Engineer: The target is a PH domain-containing protein from Rhodobacterales: MTWDGKKIVGLRDQTVGENAALYEFLLLPEEQVVREFKSVRDCLICTDRRVISIDVQGLRGKKKEFVSIAYASVTAFSVETAGTFDLDSELKIWLSGMGLVQFEFLKGADVMPLISLLSKATIGAK

The starting nanobody, numbered sequentially, is: QVQLVESGGGLVQAEGSLRLSCLVSGDVPSPNIMGWYRQAPGKQREFVARIFSTGNTAYADSVRGRFTISKDNSKKTLYLQMGSLQPEDTAVYYCRLQLYNAYWGQGTQVTVSS

In silico complex, binder last:
Amino acid sequence: MTWDGKKIVGLRDQTVGENAALYEFLLLPEEQVVREFKSVRDCLICTDRRVISIDVQGLRGKKKEFVSIAYASVTAFSVETAGTFDLDSELKIWLSGMGLVQFEFLKGADVMPLISLLSKATIGAK
Amino acid sequence: QVQLVESGGGLVQAEGSLRLSCLVSGDVPSPNIMGWYRQAPGKQREFVARIFSTGNTAYADSVRGRFTISKDNSKKTLYLQMGSLQPEDTAVYYCRLQLYNAYWGQGTQVTVSS
């Protein structure tokens, strides 16, 4: 069985720290949060070391799943953007041994910092 | 724009104490992450302590138990209480605020003499 094909949609920008109650226990002391995004049931936390996907499951969101995706584990990524206009963006990342994960961001979300982190990681620069 | 100004640095004897302050000016969204970093001569800037808007804190191993980060939202001030200071703590200390962008102060010099 693979985690392949998981897709998280409807992500919007959040102020860094907005969702800290959800993720602060996972952070290493020196780990820095760079961006946060959130949809109705999902939260995406981009740090300087990894992306943390928080998938809230069950009734009233009481059951949560946290997935830690190290940038070092990303073998490839793609971004579909519409140039200079505020349009939805789609990010696909391919993970060694885990397959494809997809994120769709709502119009206006600033995904460029995440793209920069992925770019640095996939070419071996830190 | 947001501006951070550190103060409280200076010369102190080993085993002494010092309290740093960081005054935040401008409108800062309430949910945020603030912290202290330091840079010794010839070294890279390193993490010292972090505080979330939730009040939870984290510390570098080298300072845990000796330093305490806190904040006073009414005064828009972040603090670092430093105890049991050692010469190895000598550095320029920087305040940091993380929003969409990271904001840094100018730094305040802490010198610990033996």

Analyst: All structures and binding effects discussed here are computed, not measured.

Engineer: Would F52A/Q98L be a gain or a loss for binding?

Analyst: A large predicted loss. In the starting binder, F52 in CDR2 rests against target A20, E24 and L27, while Q98 in CDR3 touches target V16. The variant has no reliable pose. Alanine may leave a gap where the ring lay, but either mutation could be responsible.

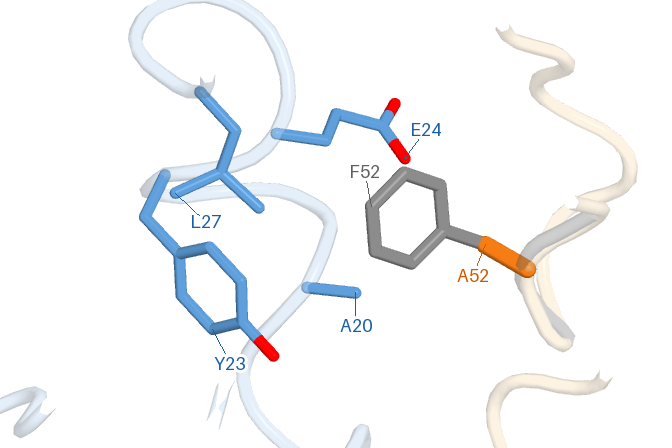
F52A is overlaid on the earlier pose near target A20, Y23, E24 and L27, with the old side chain gray, the new one orange and target residues blue. Here and below, any dashes link polar atoms that lie close in one sampled model; the text goes by what most predictions agree on, which may be fewer bonds.

Engineer: Does Y59S make a better or a worse binder?

Analyst: A worse one, by prediction, with no dependable pose. Binder Y59 in CDR2 only grazes target P29, so its contacts don't explain the loss.

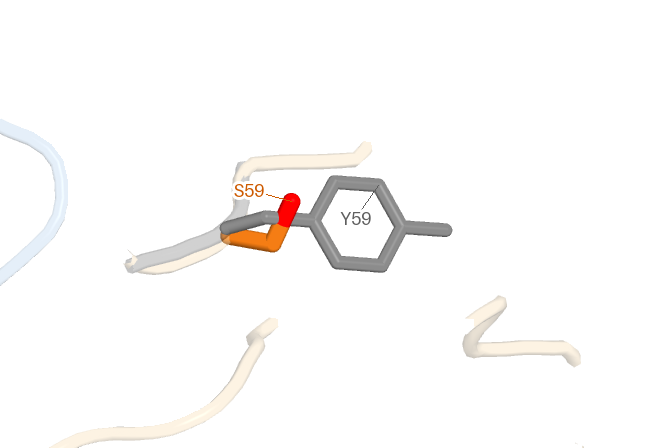
Y59S is overlaid on the earlier pose, with no target residue close enough to draw.

Engineer: How does P31Y/R50K look for binding?

Analyst: Promising: predicted binding improves, and this becomes the working design. In CDR1, proline touched only target E18, whereas the broader tyrosine covers T15, G17 and E18. In CDR2, lysine keeps arginine's hydrogen bonds to the backbone of target P29 and E31, dropping the one to L28. Binder P29 also gains contact with target T15, and binder N32 forms a backbone-to-backbone hydrogen bond with target V16. The wider CDR1 contact may help, though neither mutation can be credited alone.

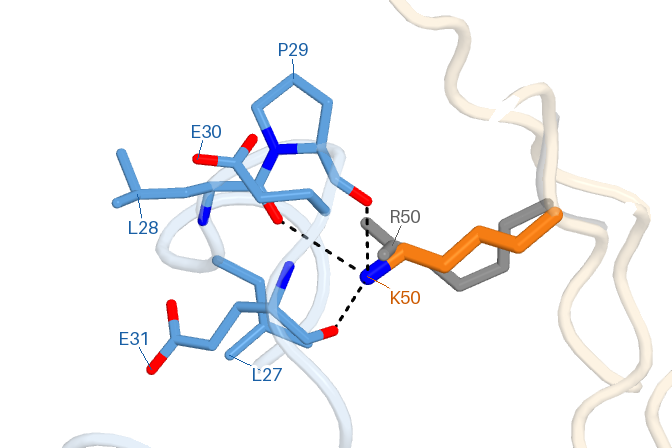
R50K is shown beside target L27, L28, P29, E30 and E31.

Engineer: Would Y31W outcompete the working design?

Analyst: No, it is predicted to lose badly. Tyrosine lies against target T15, G17 and E18, but tryptophan yields no trustworthy pose. Its double ring may be too bulky to sit so near the target's backbone.

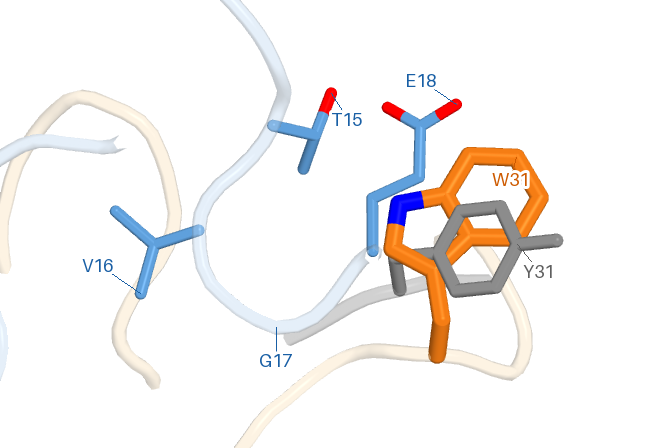
Y31W is shown with target T15, V16, G17 and E18.

Engineer: Does the nanobody bind better with Y100M?

Analyst: No, about the same in the predictions. Methionine at this CDR3 position keeps the backbone hydrogen bond and packing with target R35, but loses tyrosine's packing and hydrogen bond with target D110. Those appear dispensable. The working design keeps tyrosine.

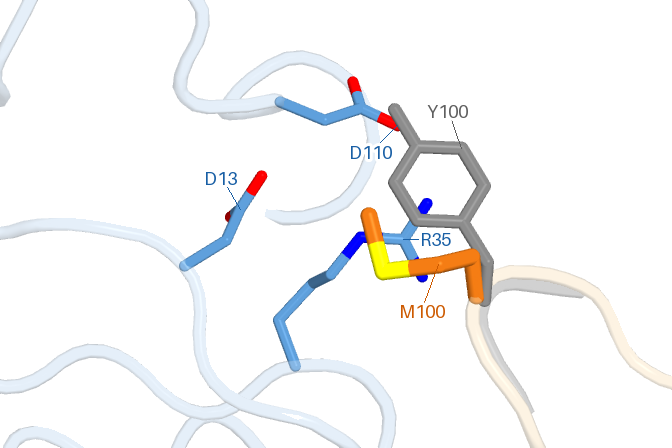
Y100M is shown near target D13, R35 and D110.

Engineer: Is F52Y a gain or a loss?

Analyst: Neither, as modelled, so it isn't adopted. Tyrosine touches target A20, E24 and L27 just as phenylalanine does. The ring seems to do the work, with the hydroxyl adding little.

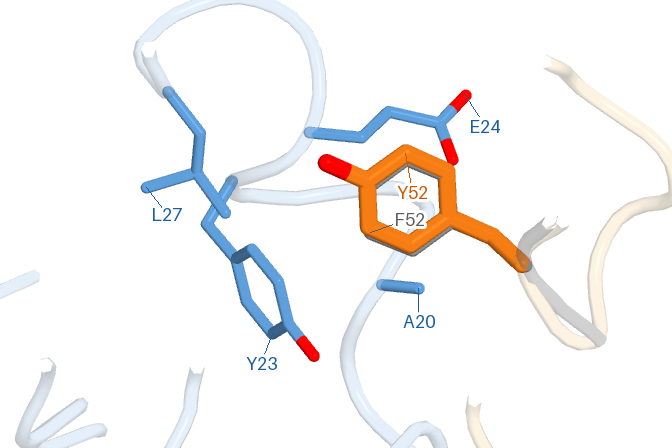
F52Y is shown against target A20, Y23, E24 and L27.

Engineer: Is the binder better or worse with Y100W?

Analyst: Neither; predicted binding stays comparable, and the working design stands. Tryptophan trades tyrosine's side-chain contacts with target R35 and D110 for packing against target D13. The backbone hydrogen bond to R35 survives again, which may be why these uncharged side chains are interchangeable.

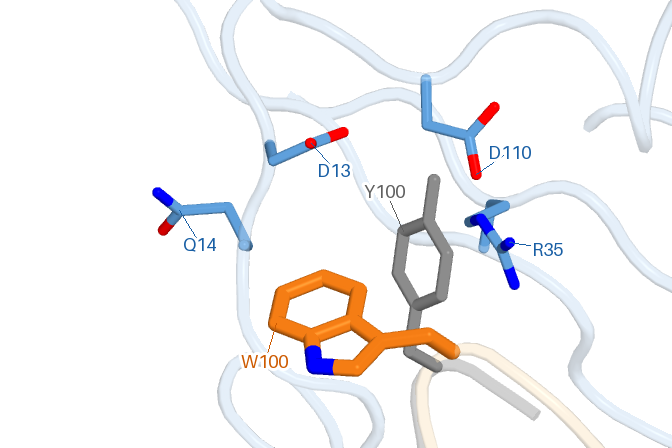
Y100W is shown among target D13, Q14, R35 and D110.

Engineer: What is the outlook for F52R/L99I?

Analyst: Poor; predicted binding deteriorates sharply, and no convincing pose emerges. Arginine puts a flexible, charged chain where a ring met the partly nonpolar patch of target A20, E24 and L27. Binder L99 in CDR3 only brushes target V16, V34 and R35, so I suspect position 52, without being able to separate the two.

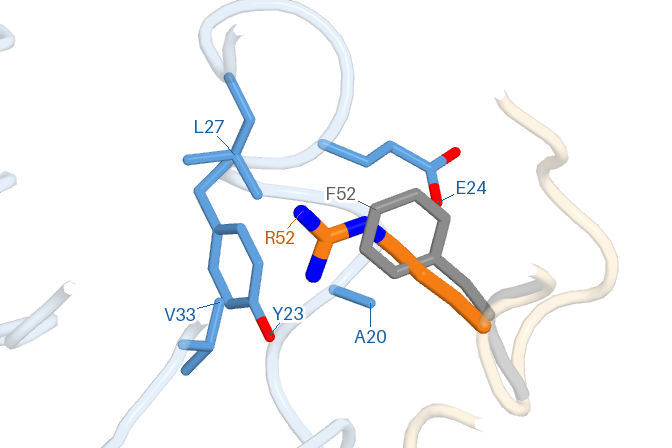
F52R is overlaid on the earlier pose near target A20, Y23, E24, L27 and V33.

Engineer: Could F52I/S53K beat the working design?

Analyst: No, it is expected to fall far behind, and its pose is uncertain. Isoleucine is hydrophobic but lacks the flat face that phenylalanine presents to the target's helix. Lysine also adds length and charge where binder S53 just reaches target G17. Either could disturb the fit.

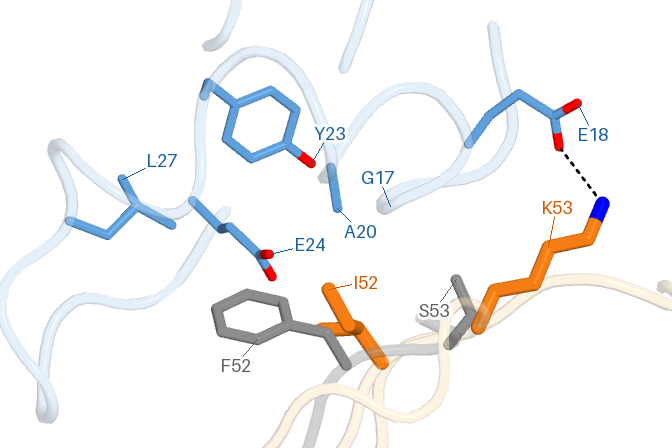
F52I/S53K is shown with target G17, E18, A20, Y23, E24 and L27.

Engineer: Does Y100R improve binding?

Analyst: Yes, the prediction is better, and it joins the working design. Arginine keeps the backbone hydrogen bond to target R35 and forms salt bridges with target D13 and D110, which the uncharged residues cannot. These apparently outweigh the nearby positive charge of R35 and a lost contact between binder P29 and target T15.

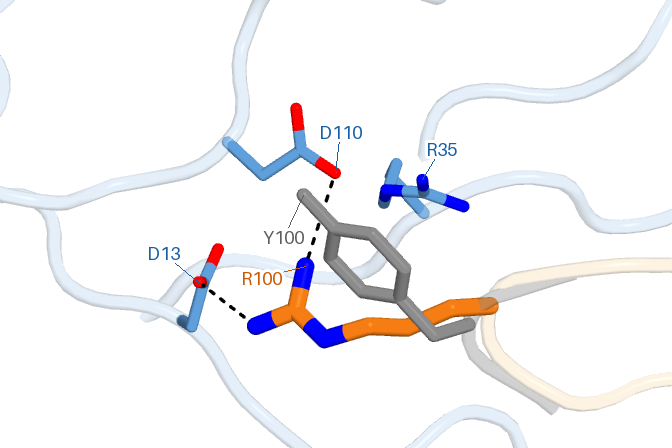
Y100R is shown with target D13, R35 and D110.

Engineer: Would N56Y/L99I be a gain or a loss?

Analyst: A predicted gain, and both are carried forward. In CDR2, asparagine hydrogen-bonded to target E24; tyrosine gives up that bond but packs against both E24 and F25. Isoleucine 99, like leucine, scarcely reaches the target. Binder F52 gains target Y23, while binder I33 loses target G17. More aromatic coverage of the helix is a plausible cause, though the pair isn't separated.

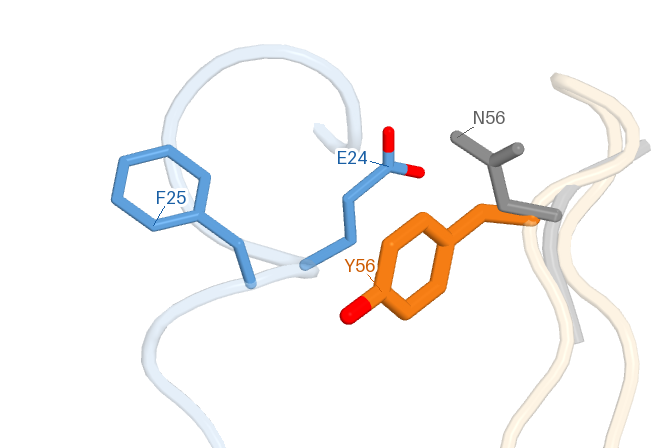
N56Y is shown beside target E24 and F25.

Engineer: On this background, does F52Y make a better or a worse binder?

Analyst: Neither; it is again predicted to be comparable, so phenylalanine stays. The ring keeps target A20, Y23 and E24 but loses L27. Binder T54 gains target A20, and binder Y56 loses target F25. The contacts shift without apparent benefit.

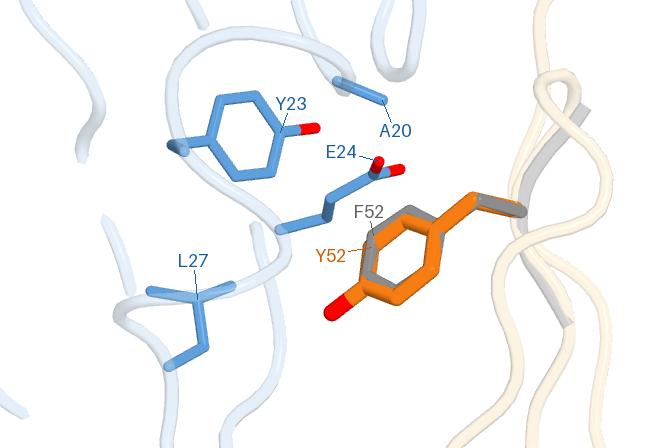
F52Y is shown with target A20, Y23, E24 and L27.

Engineer: How does Y31H/R100W look?

Analyst: Poor; modelled binding weakens. Histidine reaches only target E18, giving up T15 and G17. Tryptophan lies against target D13, Q14 and T15 and keeps the backbone bond to R35, but both salt bridges disappear. Binder Q98 gains contact with target V16. Tryptophan earlier only matched tyrosine, which arginine beat, so position 100 probably accounts for some of the loss.

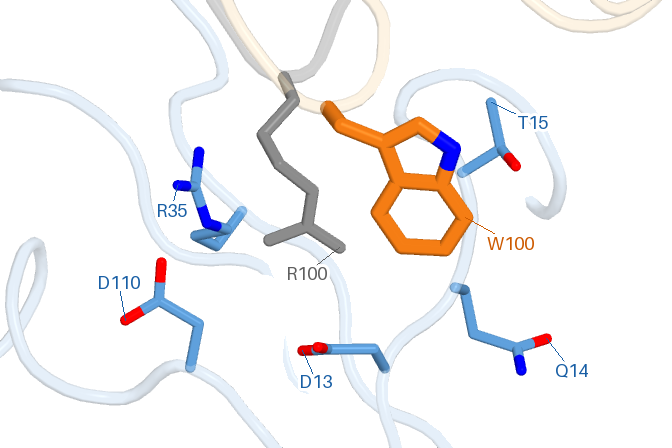
R100W is shown among target D13, Q14, T15, R35 and D110.

Engineer: Would A58W/Q98F outcompete the working design?

Analyst: No, it is predicted to lose heavily, with no settled pose. Binder A58 in CDR2 sits against target P29, and binder Q98 skims target V16, V33 and V34. Large rings may not fit there, though either one could be the obstacle.

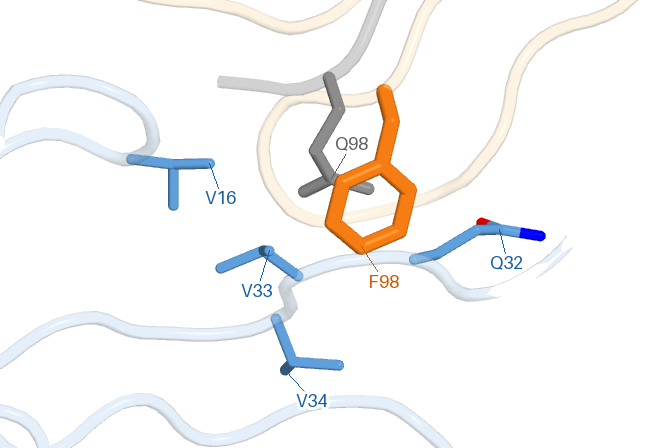
Q98F is shown near target V16, Q32, V33 and V34.

Engineer: Is binding better with N32Y/K50R?

Analyst: No, it is computed to be worse. Binder residue 32 loses its backbone hydrogen bond to target V16 and now hardly touches it. Arginine keeps lysine's bonds to the target's P29 and E31 backbone and adds contact with L27. However, binder F52 loses L27, and hydrogen bonds from binder Y37 to target Q32 and binder T54 to target E24 vanish. One or both larger side chains may be displacing their neighbours.

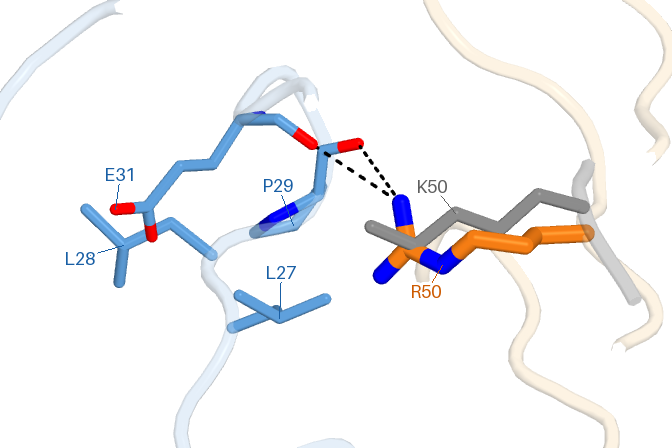
K50R is shown beside target L27, L28, P29 and E31.

Engineer: Is Y31L/T54S a gain or a loss?

Analyst: A predicted loss. Leucine makes no lasting contact where tyrosine covered target T15, G17 and E18, while serine preserves threonine's hydrogen bond to target E24. Binder N32 and I33 gain target G17, but N32 changes how it bonds to target V16, I33 loses V16, and binder F52 loses target Y23. The missing ring is the likelier cause, although it isn't isolated.

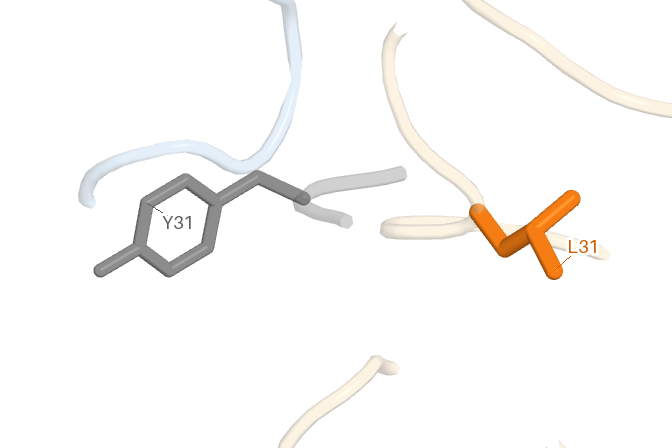
Y31L is shown with the old binder overlaid on the new pose and no target residue close enough to draw.

Engineer: Does I33Y/Y59L leave the binder better or worse?

Analyst: Much worse, by prediction, and without a credible pose. Binder I33 in CDR1 nestles against target V16 and V33, where tyrosine may be too large. Binder Y59 has little target contact, but replacing it alone was unfavorable earlier, so it may contribute too.

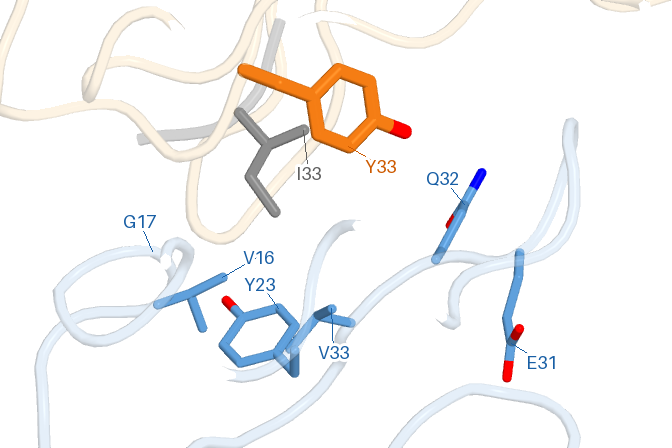
I33Y is shown with target V16, G17, Y23, E31, Q32 and V33.

Engineer: How does binding look with I33M/Y56K?

Analyst: Poor, with a steep predicted decline. Methionine still touches target V16 and V33. Lysine touches target E24 without forming a salt bridge and loses tyrosine's contact with F25. Binder K50 gains a hydrogen bond to the target's L28 backbone. Lost aromatic packing or methionine's flexibility could matter, but the contacts don't fully explain so large a drop.

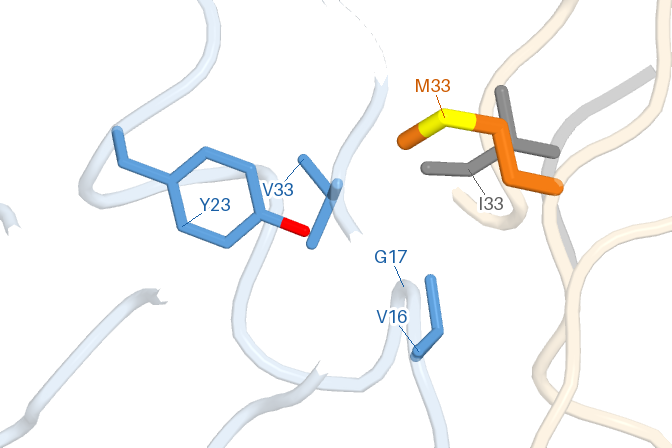
I33M is shown near target V16, G17, Y23 and V33.

Engineer: Would Y56H/Q98L win out over the working design?

Analyst: No, it is expected to lose by a wide margin, and no reliable pose appears. Histidine offers a smaller, more polar ring for target E24 and F25. Leucine replaces a polar glutamine lying lightly against target V16, V33 and V34. Every variant changing binder Q98 fares badly, but each carries a second mutation.

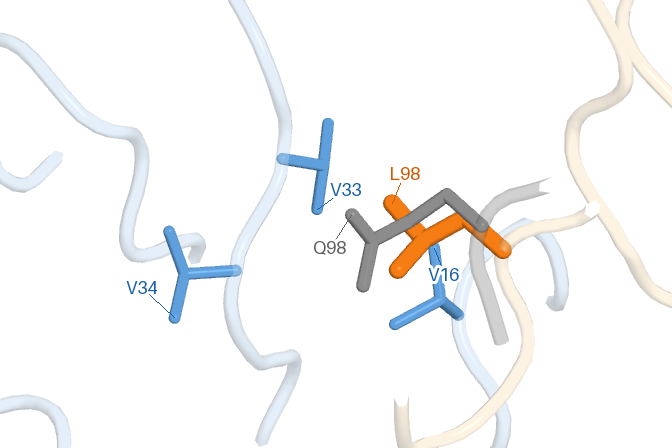
Q98L is shown beside target V16, V33 and V34.

Engineer: Which design comes out best overall?

Analyst: The one carrying P31Y/R50K/N56Y/L99I/Y100R, predicted to bind far better than the start, with a confidently modelled interface: QVQLVESGGGLVQAEGSLRLSCLVSGDVPSYNIMGWYRQAPGKQREFVAKIFSTGYTAYADSVRGRFTISKDNSKKTLYLQMGSLQPEDTAVYYCRLQIRNAYWGQGTQVTVSS

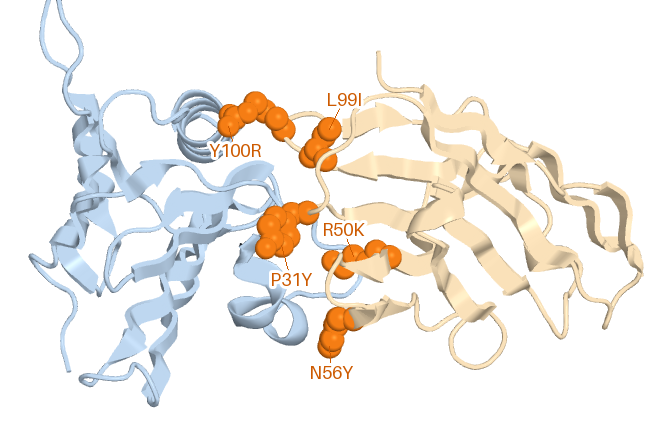
The final complex shows the target in pale blue, the binder in pale orange and the side chains that differ from the start as orange spheres.

Engineer: What does this target want from a binder?

Analyst: The predictions favor aromatic rings along its helix: phenylalanine or tyrosine at binder 52 against target A20, Y23 and E24, and tyrosine at 56 against E24 and F25. They also favor tyrosine at binder 31 over target T15, G17 and E18. The clearest single gain is arginine at binder 100, bridging target D13 and D110 while its backbone bonds to R35.

Around these, the best design has binder N32 bonding to target V16, I33 against the target's two valines, K50 bonding to the target's P29 and E31 backbone, and a hydroxyl at 54 for target E24. Binder F47 and A58 rest on target P29, and binder Y37 and R96 meet target Q32.

The predictions argue against tryptophan at binder 31 and serine at 59. With less certainty, because the mutations come in pairs, they also discourage removing the ring at 52, replacing either tyrosine at 31 or 56, adding bulk at 32, 33, 53 or 58, and making 98 hydrophobic.